# Substitutions in an antibody against cytochrome b5

The target was cytochrome b5 from Flammeovirga, possibly a single domain of it: MEKITRSQLSLRNGQDKEEIWVAFEGKVYDMSNSRLWKNGKHYEHWAGQDLTPEMKDAPHTAFVFDKFDPIGELVD

The starting antibody Fv, with heavy (HC) and light (LC) chains each numbered sequentially: VH: EVQLVESGGGLVKPGGSLRLSCAASGFTFSSYWMSWVRQTPEKRLEWVATIRQLGKTKYFPDSVQGRFTISRDNAKNSLYLQMNSLRAEDTAVYYCARDGDYTSPEDTDSWGQGTTVTVSS VL: DIVMTQTPLSLSVTPGQPASISCKSSQSLLDQEGANILNWYLQKPGQSPQLLIYLASKRASGVPDRFSGSGSGTDFTLKISRVEAEDVGVYYCLQDLKVPYTFGGGTKVEIK

Computed backbone of the complex, before any changes:
Amino acid sequence: MEKITRSQLSLRNGQDKEEIWVAFEGKVYDMSNSRLWKNGKHYEHWAGQDLTPEMKDAPHTAFVFDKFDPIGELVD
Amino acid sequence: EVQLVESGGGLVKPGGSLRLSCAASGFTFSSYWMSWVRQTPEKRLEWVATIRQLGKTKYFPDSVQGRFTISRDNAKNSLYLQMNSLRAEDTAVYYCARDGDYTSPEDTDSWGQGTTVTVSS
Amino acid sequence: DIVMTQTPLSLSVTPGQPASISCKSSQSLLDQEGANILNWYLQKPGQSPQLLIYLASKRASGVPDRFSGSGSGTDFTLKISRVEAEDVGVYYCLQDLKVPYTFGGGTKVEIK
């Protein structure tokens, strides 16, 4: 599985680069085809980040990534 | 407030070309996907093209693929539609649209007033 | 391509009475998060289309609460609890889930 640094992730926010990547629980996901992540934003959350703390407690996110295959592992 | 103003419509013969422009203001243009949607004389709405923030990813239906090109100039807050090999069925009012954010009620879709393209012998 | 079928084609309503418009899709409009990617638009006479409802049931900013959307999967409904004169126009549904994005054929609402 590809290793993805926080620097690589931070550019893939749908604004600096057109890719829309999100990290959750150590894995990185490509959300570019999700209509709910259009423009790099999902409710109050911005793509290009590790959103583990923010999304564990959000009522709409419990299963957001269950249907996606990760594209890599988040490393530092 | 969001404003979208289309221009460049007109009468053209089949096989001809036109370039439509859309001037945007009242929002951060470079942060949004932009689309063209057309309305036929029969009042059907048809999606024509979408372009992402940096102009690198573009989407088209089969009906215009290869004939139309979408582009944007973020420094000029402008969206363009280059239409080549025009056909009678391309006759429509062409709308410029800012694509909305589905997770923010304040960032709804916004449409311009449209520009009319007539393709006729 | 996802075919969007609207019924009825036209609707004549006494002011103050309810109205209901159906939109059916040839494929499910549920995304990976279980959201229905279905919008409703109103085009008033002489105007461009304006968004009324997104995600099947959420009202866009500034849209009166007499408008409501419901449905899931392939069957969707737009309801107007009390039709007013300003609600006259053509209503369209749109699926924005899969390219090519496709509109319904429209439903004309008139006051009788």

Every structure and effect on binding reported here was computed, not measured.

## Trial 1: LC aspartate 96 and leucine 97, both to isoleucine

In the prediction, this variant seemed to bind far less strongly than the starting design. In CDR-L3, Asp96 had formed a salt bridge with target Lys38, while Leu97 had only grazed target Arg35. The variant had no reliable pose, but isoleucine cannot pair with a charge, making the lost bridge a plausible cause.

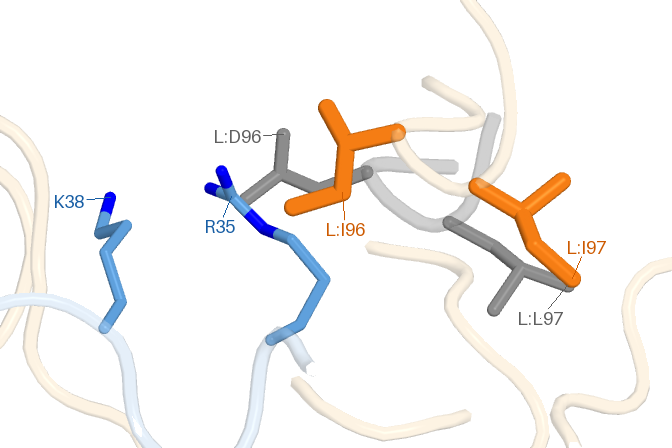
LC positions 96 and 97 as isoleucines near Arg35 and Lys38, with old side chains gray, new ones orange and target residues blue. The close-ups each come from a single predicted structure, whose polar contacts are dashed; only those that persist from model to model count as bonds in the text.

## Trial 2: HC lysine 56 to tryptophan, LC aspartate 96 to glycine

The model reported impaired binding for this pair. In CDR-H2, Lys56 had rested against target Glu18 and hydrogen-bonded to it through the backbone. The new contacts were uncertain, though each substitution removed a charge facing an opposite one on the target.

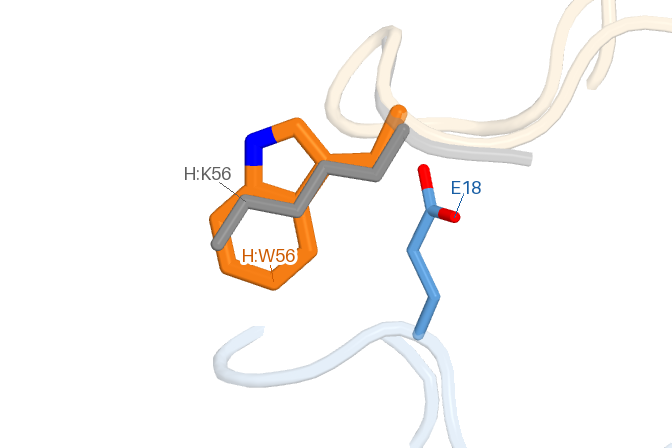
HC lysine 56 to tryptophan, beside target Glu18.

## Trial 3: HC threonine 103 to isoleucine, LC glutamate 33 to phenylalanine

These substitutions appeared detrimental to predicted binding. Thr103 in CDR-H3 had hydrogen-bonded to the backbone of target Tyr43, and Glu33 in CDR-L1 to target His42. Both had also touched target Leu36. No dependable pose emerged, but this partly greasy patch may need polar partners too.

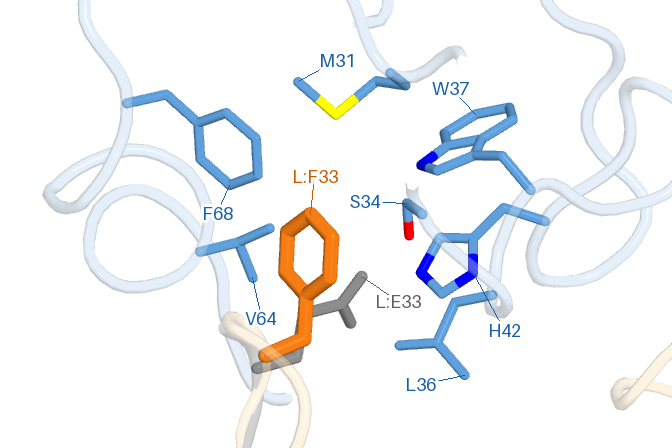
LC glutamate 33 to phenylalanine, among target Leu36, Trp37, His42 and Val64.

## Trial 4: LC isoleucine 37 to valine, LC aspartate 96 to arginine

Next to the starting design, this variant was predicted to bind far worse. It could not be placed with confidence. Arginine would put a positive charge where Asp96 had paired with target Lys38, and the shorter valine might cover less of target Arg35 than Ile37 had.

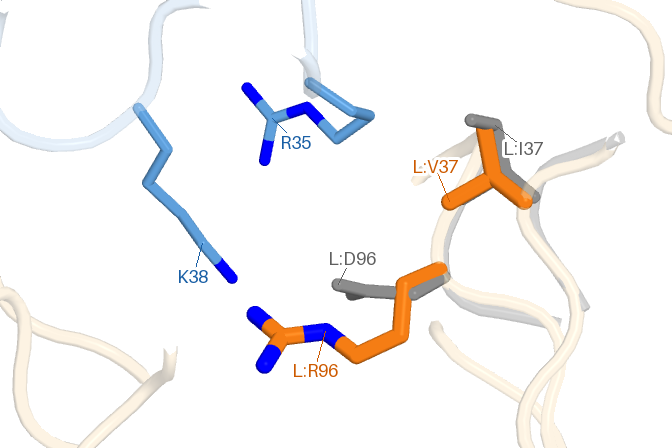
LC arginine 96 and valine 37, laid onto the earlier pose beside target Arg35 and Lys38.

## Trial 5: HC tyrosine 32 to lysine, HC tyrosine 102 to phenylalanine

The computed effect on binding was about neutral, so the starting design stayed. HC position 32 only brushed target Asn39 with either side chain. In CDR-H3, phenylalanine kept the contact with target Arg35 and added Leu36, suggesting that the tyrosine hydroxyl was dispensable.

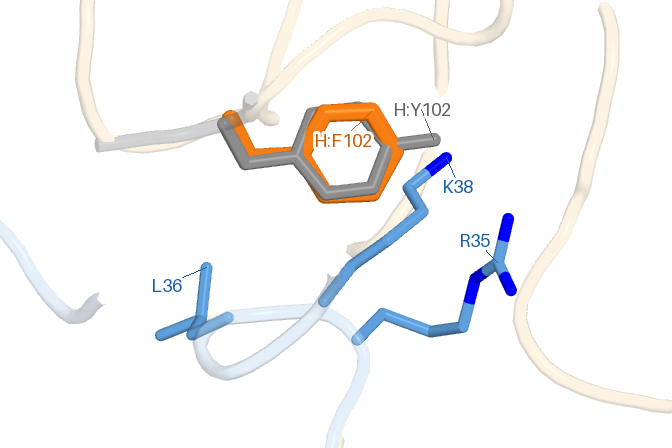
HC tyrosine 102 to phenylalanine, near target Arg35, Leu36 and Lys38.

## Trial 6: LC glutamate 33 and leucine 97, both to isoleucine

As modelled, this variant seemed to bind less strongly than the starting design. Its pose was unresolved. Isoleucine might suit target Leu36 and Val64, which Glu33 had touched, but like phenylalanine it could not supply the hydrogen bond to target His42. The substitution at LC 97 may also have contributed.

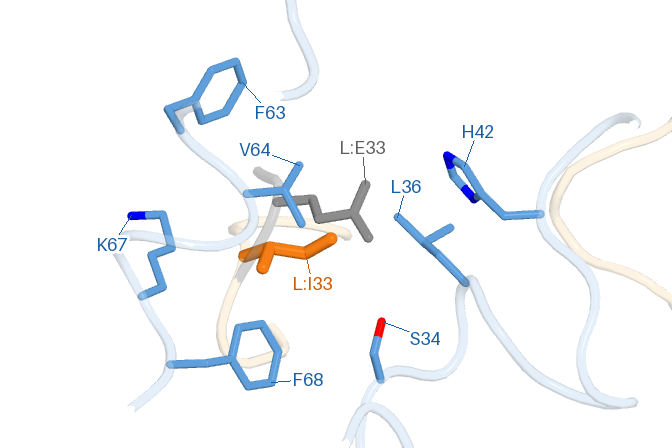
LC glutamate 33 to isoleucine, near target Leu36, His42 and Val64.

## Trial 7: LC aspartate 96 to leucine, LC tyrosine 101 to phenylalanine

The model returned greatly impaired binding, with no trustworthy pose. Leucine roughly preserved aspartate's shape without the charge that had met target Lys38, and phenylalanine lacked the hydroxyl for Tyr101's hydrogen bond to target Arg35. Either loss in CDR-L3 could have mattered.

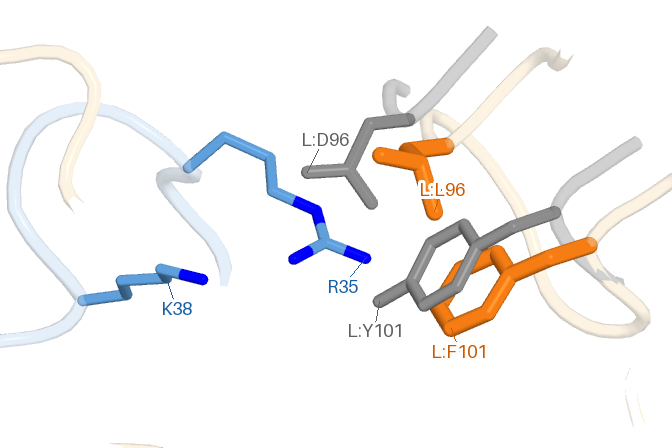
LC leucine 96 and phenylalanine 101 substitutions, beside target Arg35 and Lys38.

## Trial 8: LC glutamine 32 to leucine, LC valine 99 to glutamate

This pair appeared beneficial to predicted binding, and the variant became the best design so far. In CDR-L1, Gln32 had lain against target Phe68, whereas leucine reached Lys67 as well. Position 99 made no lasting contact before or after. Elsewhere, HC Trp33 and Tyr102 gained packing, while HC Gln53 lost a hydrogen bond to target Asn39. The broader packing may have helped, but neither substitution was tested alone.

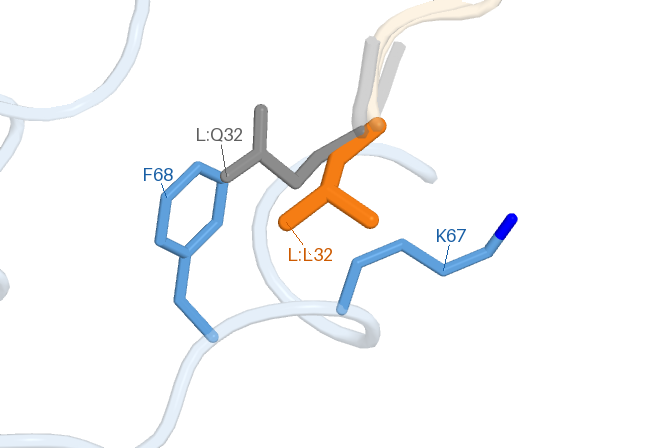
LC glutamine 32 to leucine, beside target Lys67 and Phe68.

## Trial 9: HC lysine 56 to tyrosine, HC tyrosine 102 to lysine

Compared with the best design so far, this variant was expected to bind worse. Tyr56 kept the backbone hydrogen bond to target Glu18 and leaned against that residue. Tyr102 had spanned target Arg35, Leu36 and Lys38, but lysine retained only the Arg35 packing and brought a like charge near Lys38. Repulsion and lost packing probably outweighed the hydrogen bonds gained in CDR-H2.

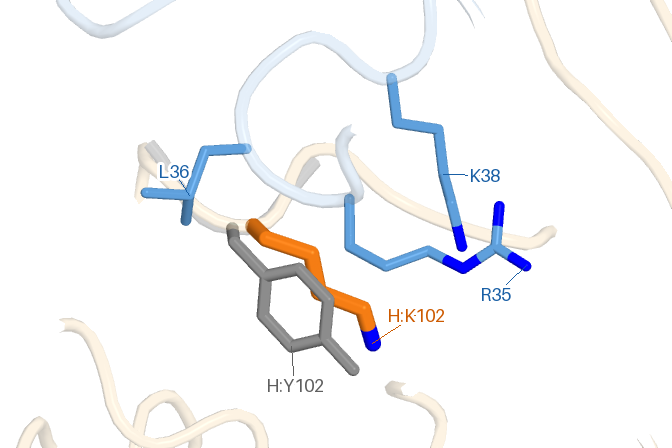
HC tyrosine 102 to lysine, near target Arg35, Leu36 and Lys38.

## Trial 10: HC glutamine 53 to asparagine, LC lysine 98 to glutamine

The predicted effect on binding was favorable, and both substitutions were carried forward. In CDR-H2, the shorter amide hydrogen-bonded to the target backbone at Gln15 instead of Gly14 and Asn39. HC Lys56 gained packing with target Glu18, while HC Trp33 lost it with Asn39. Neither residue at LC 98 held a steady contact, though shedding a positive charge might suit the basic stretch facing CDR-L3.

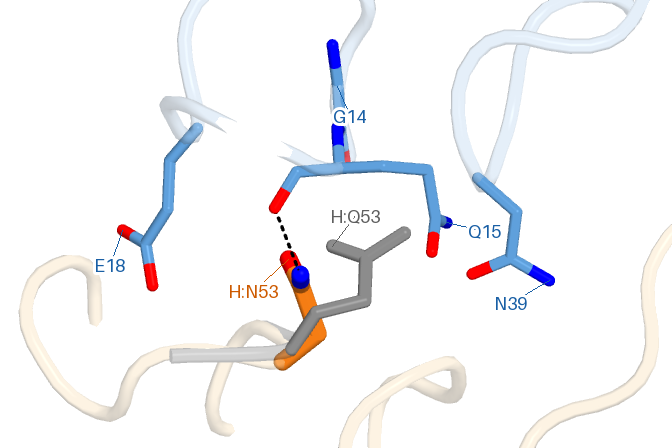
HC glutamine 53 to asparagine, near target Gly14, Gln15 and Asn39.

## Trial 11: HC asparagine 53 to glutamine, LC glutamate 99 to aspartate

It seemed from the prediction that this variant bound far less strongly than the best design so far. Glutamine moved the hydrogen bond from target Gln15 back to Gly14, and LC 99 still had no regular partner. Packing against target Glu18 and His42 thinned, while LC Glu33 gained a hydrogen bond to target Trp37. These modest shifts did not explain so large a drop.

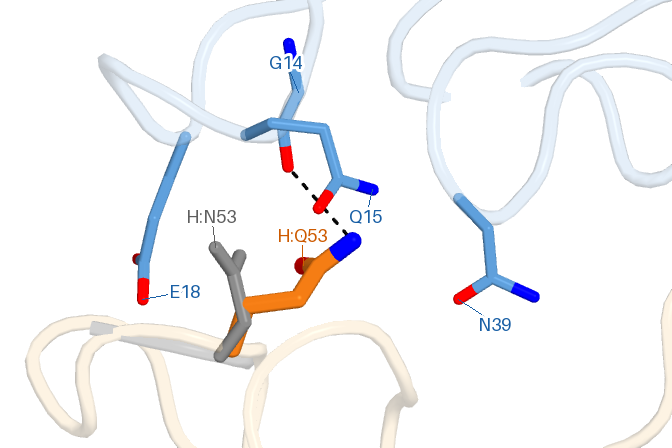
HC asparagine 53 to glutamine, near target Gly14, Gln15 and Glu18.

## Trial 12: HC asparagine 53 to lysine, HC aspartate 99 to tyrosine

Modelling indicated severely impaired binding and left the pose uncertain. Asp99 in CDR-H3 had been another salt-bridge partner of target Lys38, a role tyrosine cannot fill. A long lysine may also have fitted poorly where Asn53 had met the target backbone.

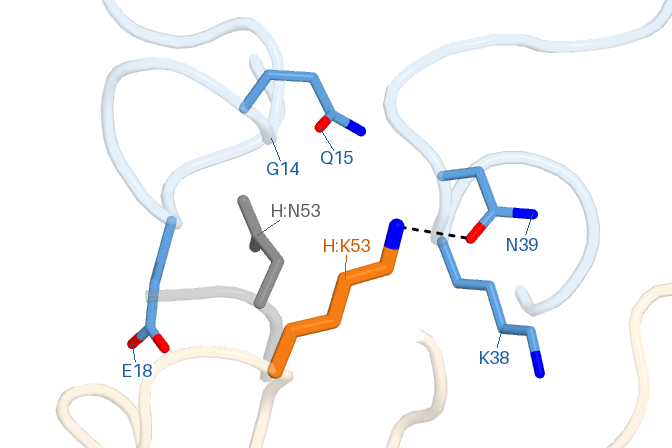
HC asparagine 53 to lysine, near target Gln15, Glu18 and Lys38.

## Trial 13: HC tryptophan 33 and leucine 54, both to asparagine

These substitutions appeared highly detrimental to computed binding. Trp33 in CDR-H1 had pressed against target Lys38, and Leu54 in CDR-H2 against target Lys17 and Glu18. No convincing pose emerged, but small polar amides would probably cover the carbon stems of those charged residues poorly.

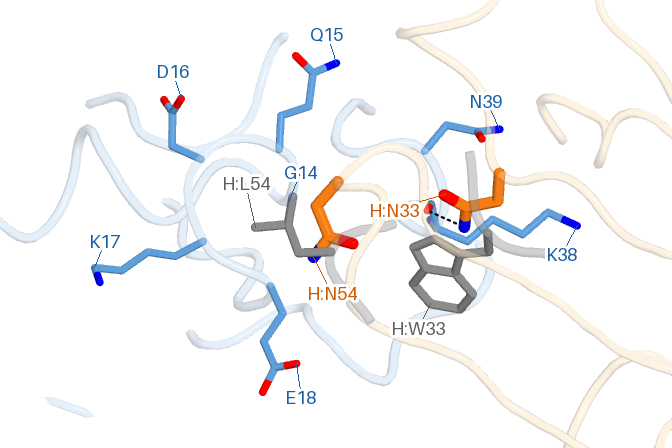
HC positions 33 and 54 as asparagines, near target Lys17, Glu18 and Lys38.

## Trial 14: HC threonine 108 to glutamate, LC leucine 32 to glutamine

Next to the best design so far, this variant was predicted to bind better, and both substitutions were kept. The restored glutamine held on to target Lys67 and Phe68 and added a hydrogen bond to the backbone of target Asn33, suggesting that leucine had not been essential to the earlier gain. HC 108 had no persistent contact in either form, although an indirect effect remained possible.

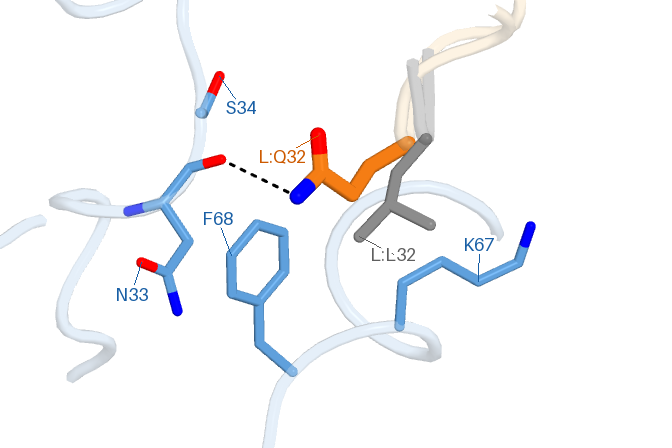
LC leucine 32 to glutamine, near target Asn33, Lys67 and Phe68.

## Trial 15: HC leucine 54 to arginine, HC glycine 55 to tyrosine

The modelled effect on binding was strongly unfavorable, and the pair was dropped. Both original residues had hydrogen-bonded to target Glu18 through their backbones. The new contacts could not be established, but replacing flexible glycine may have distorted the loop, and arginine may have repelled target Lys17.

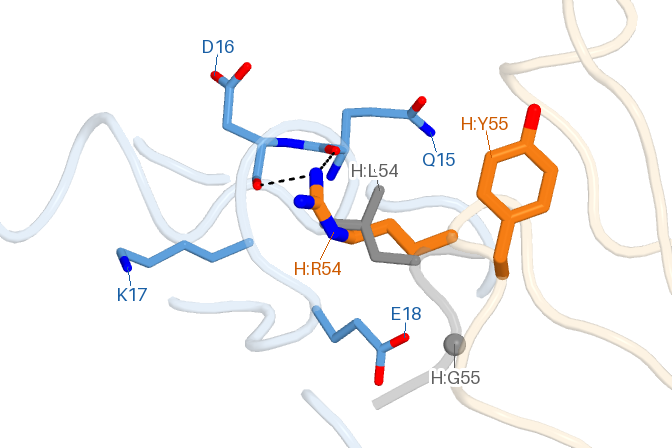
HC arginine 54 and tyrosine 55 substitutions, beside target Lys17 and Glu18.

## The final design

The best design overall came from trial 14: VH: EVQLVESGGGLVKPGGSLRLSCAASGFTFSSYWMSWVRQTPEKRLEWVATIRNLGKTKYFPDSVQGRFTISRDNAKNSLYLQMNSLRAEDTAVYYCARDGDYTSPEDEDSWGQGTTVTVSS VL: DIVMTQTPLSLSVTPGQPASISCKSSQSLLDQEGANILNWYLQKPGQSPQLLIYLASKRASGVPDRFSGSGSGTDFTLKISRVEAEDVGVYYCLQDLQEPYTFGGGTKVEIK

It carried HC glutamine 53 to asparagine, HC threonine 108 to glutamate, LC lysine 98 to glutamine and LC valine 99 to glutamate. It was predicted to bind far better than the starting design, with moderate confidence in the interface.

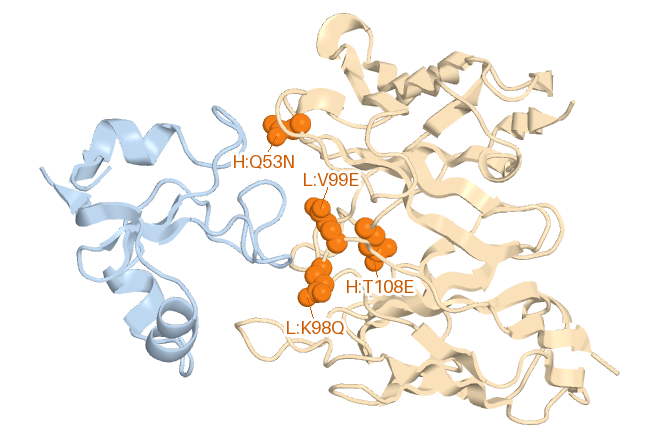
The final complex, with the target pale blue, the binder pale orange and side chains that differ from the start as orange spheres.

## What this target wants from a binder

The predictions favored acids at HC 99 and LC 96 to meet target Lys38, with LC Asp96 also pairing with Arg35. Around that basic stretch, they favored aromatic rings at HC 33 and 102 and a hydrogen-bonding tyrosine at LC 101. In CDR-H2, the preferred arrangement was a short amide at 53 and an intact Leu54 and Gly55 for the backbone grip on target Glu18. HC Thr103, LC Gln32 and LC Glu33 each combined packing with a hydrogen bond.

Every predicted gain also made the binder more negative at a position without steady contact, although no trial isolated that effect. The paired results argued against removing the central acids, placing positive charge near target Lys38, shrinking HC Trp33, or trading hydrogen-bonding side chains for purely hydrophobic ones.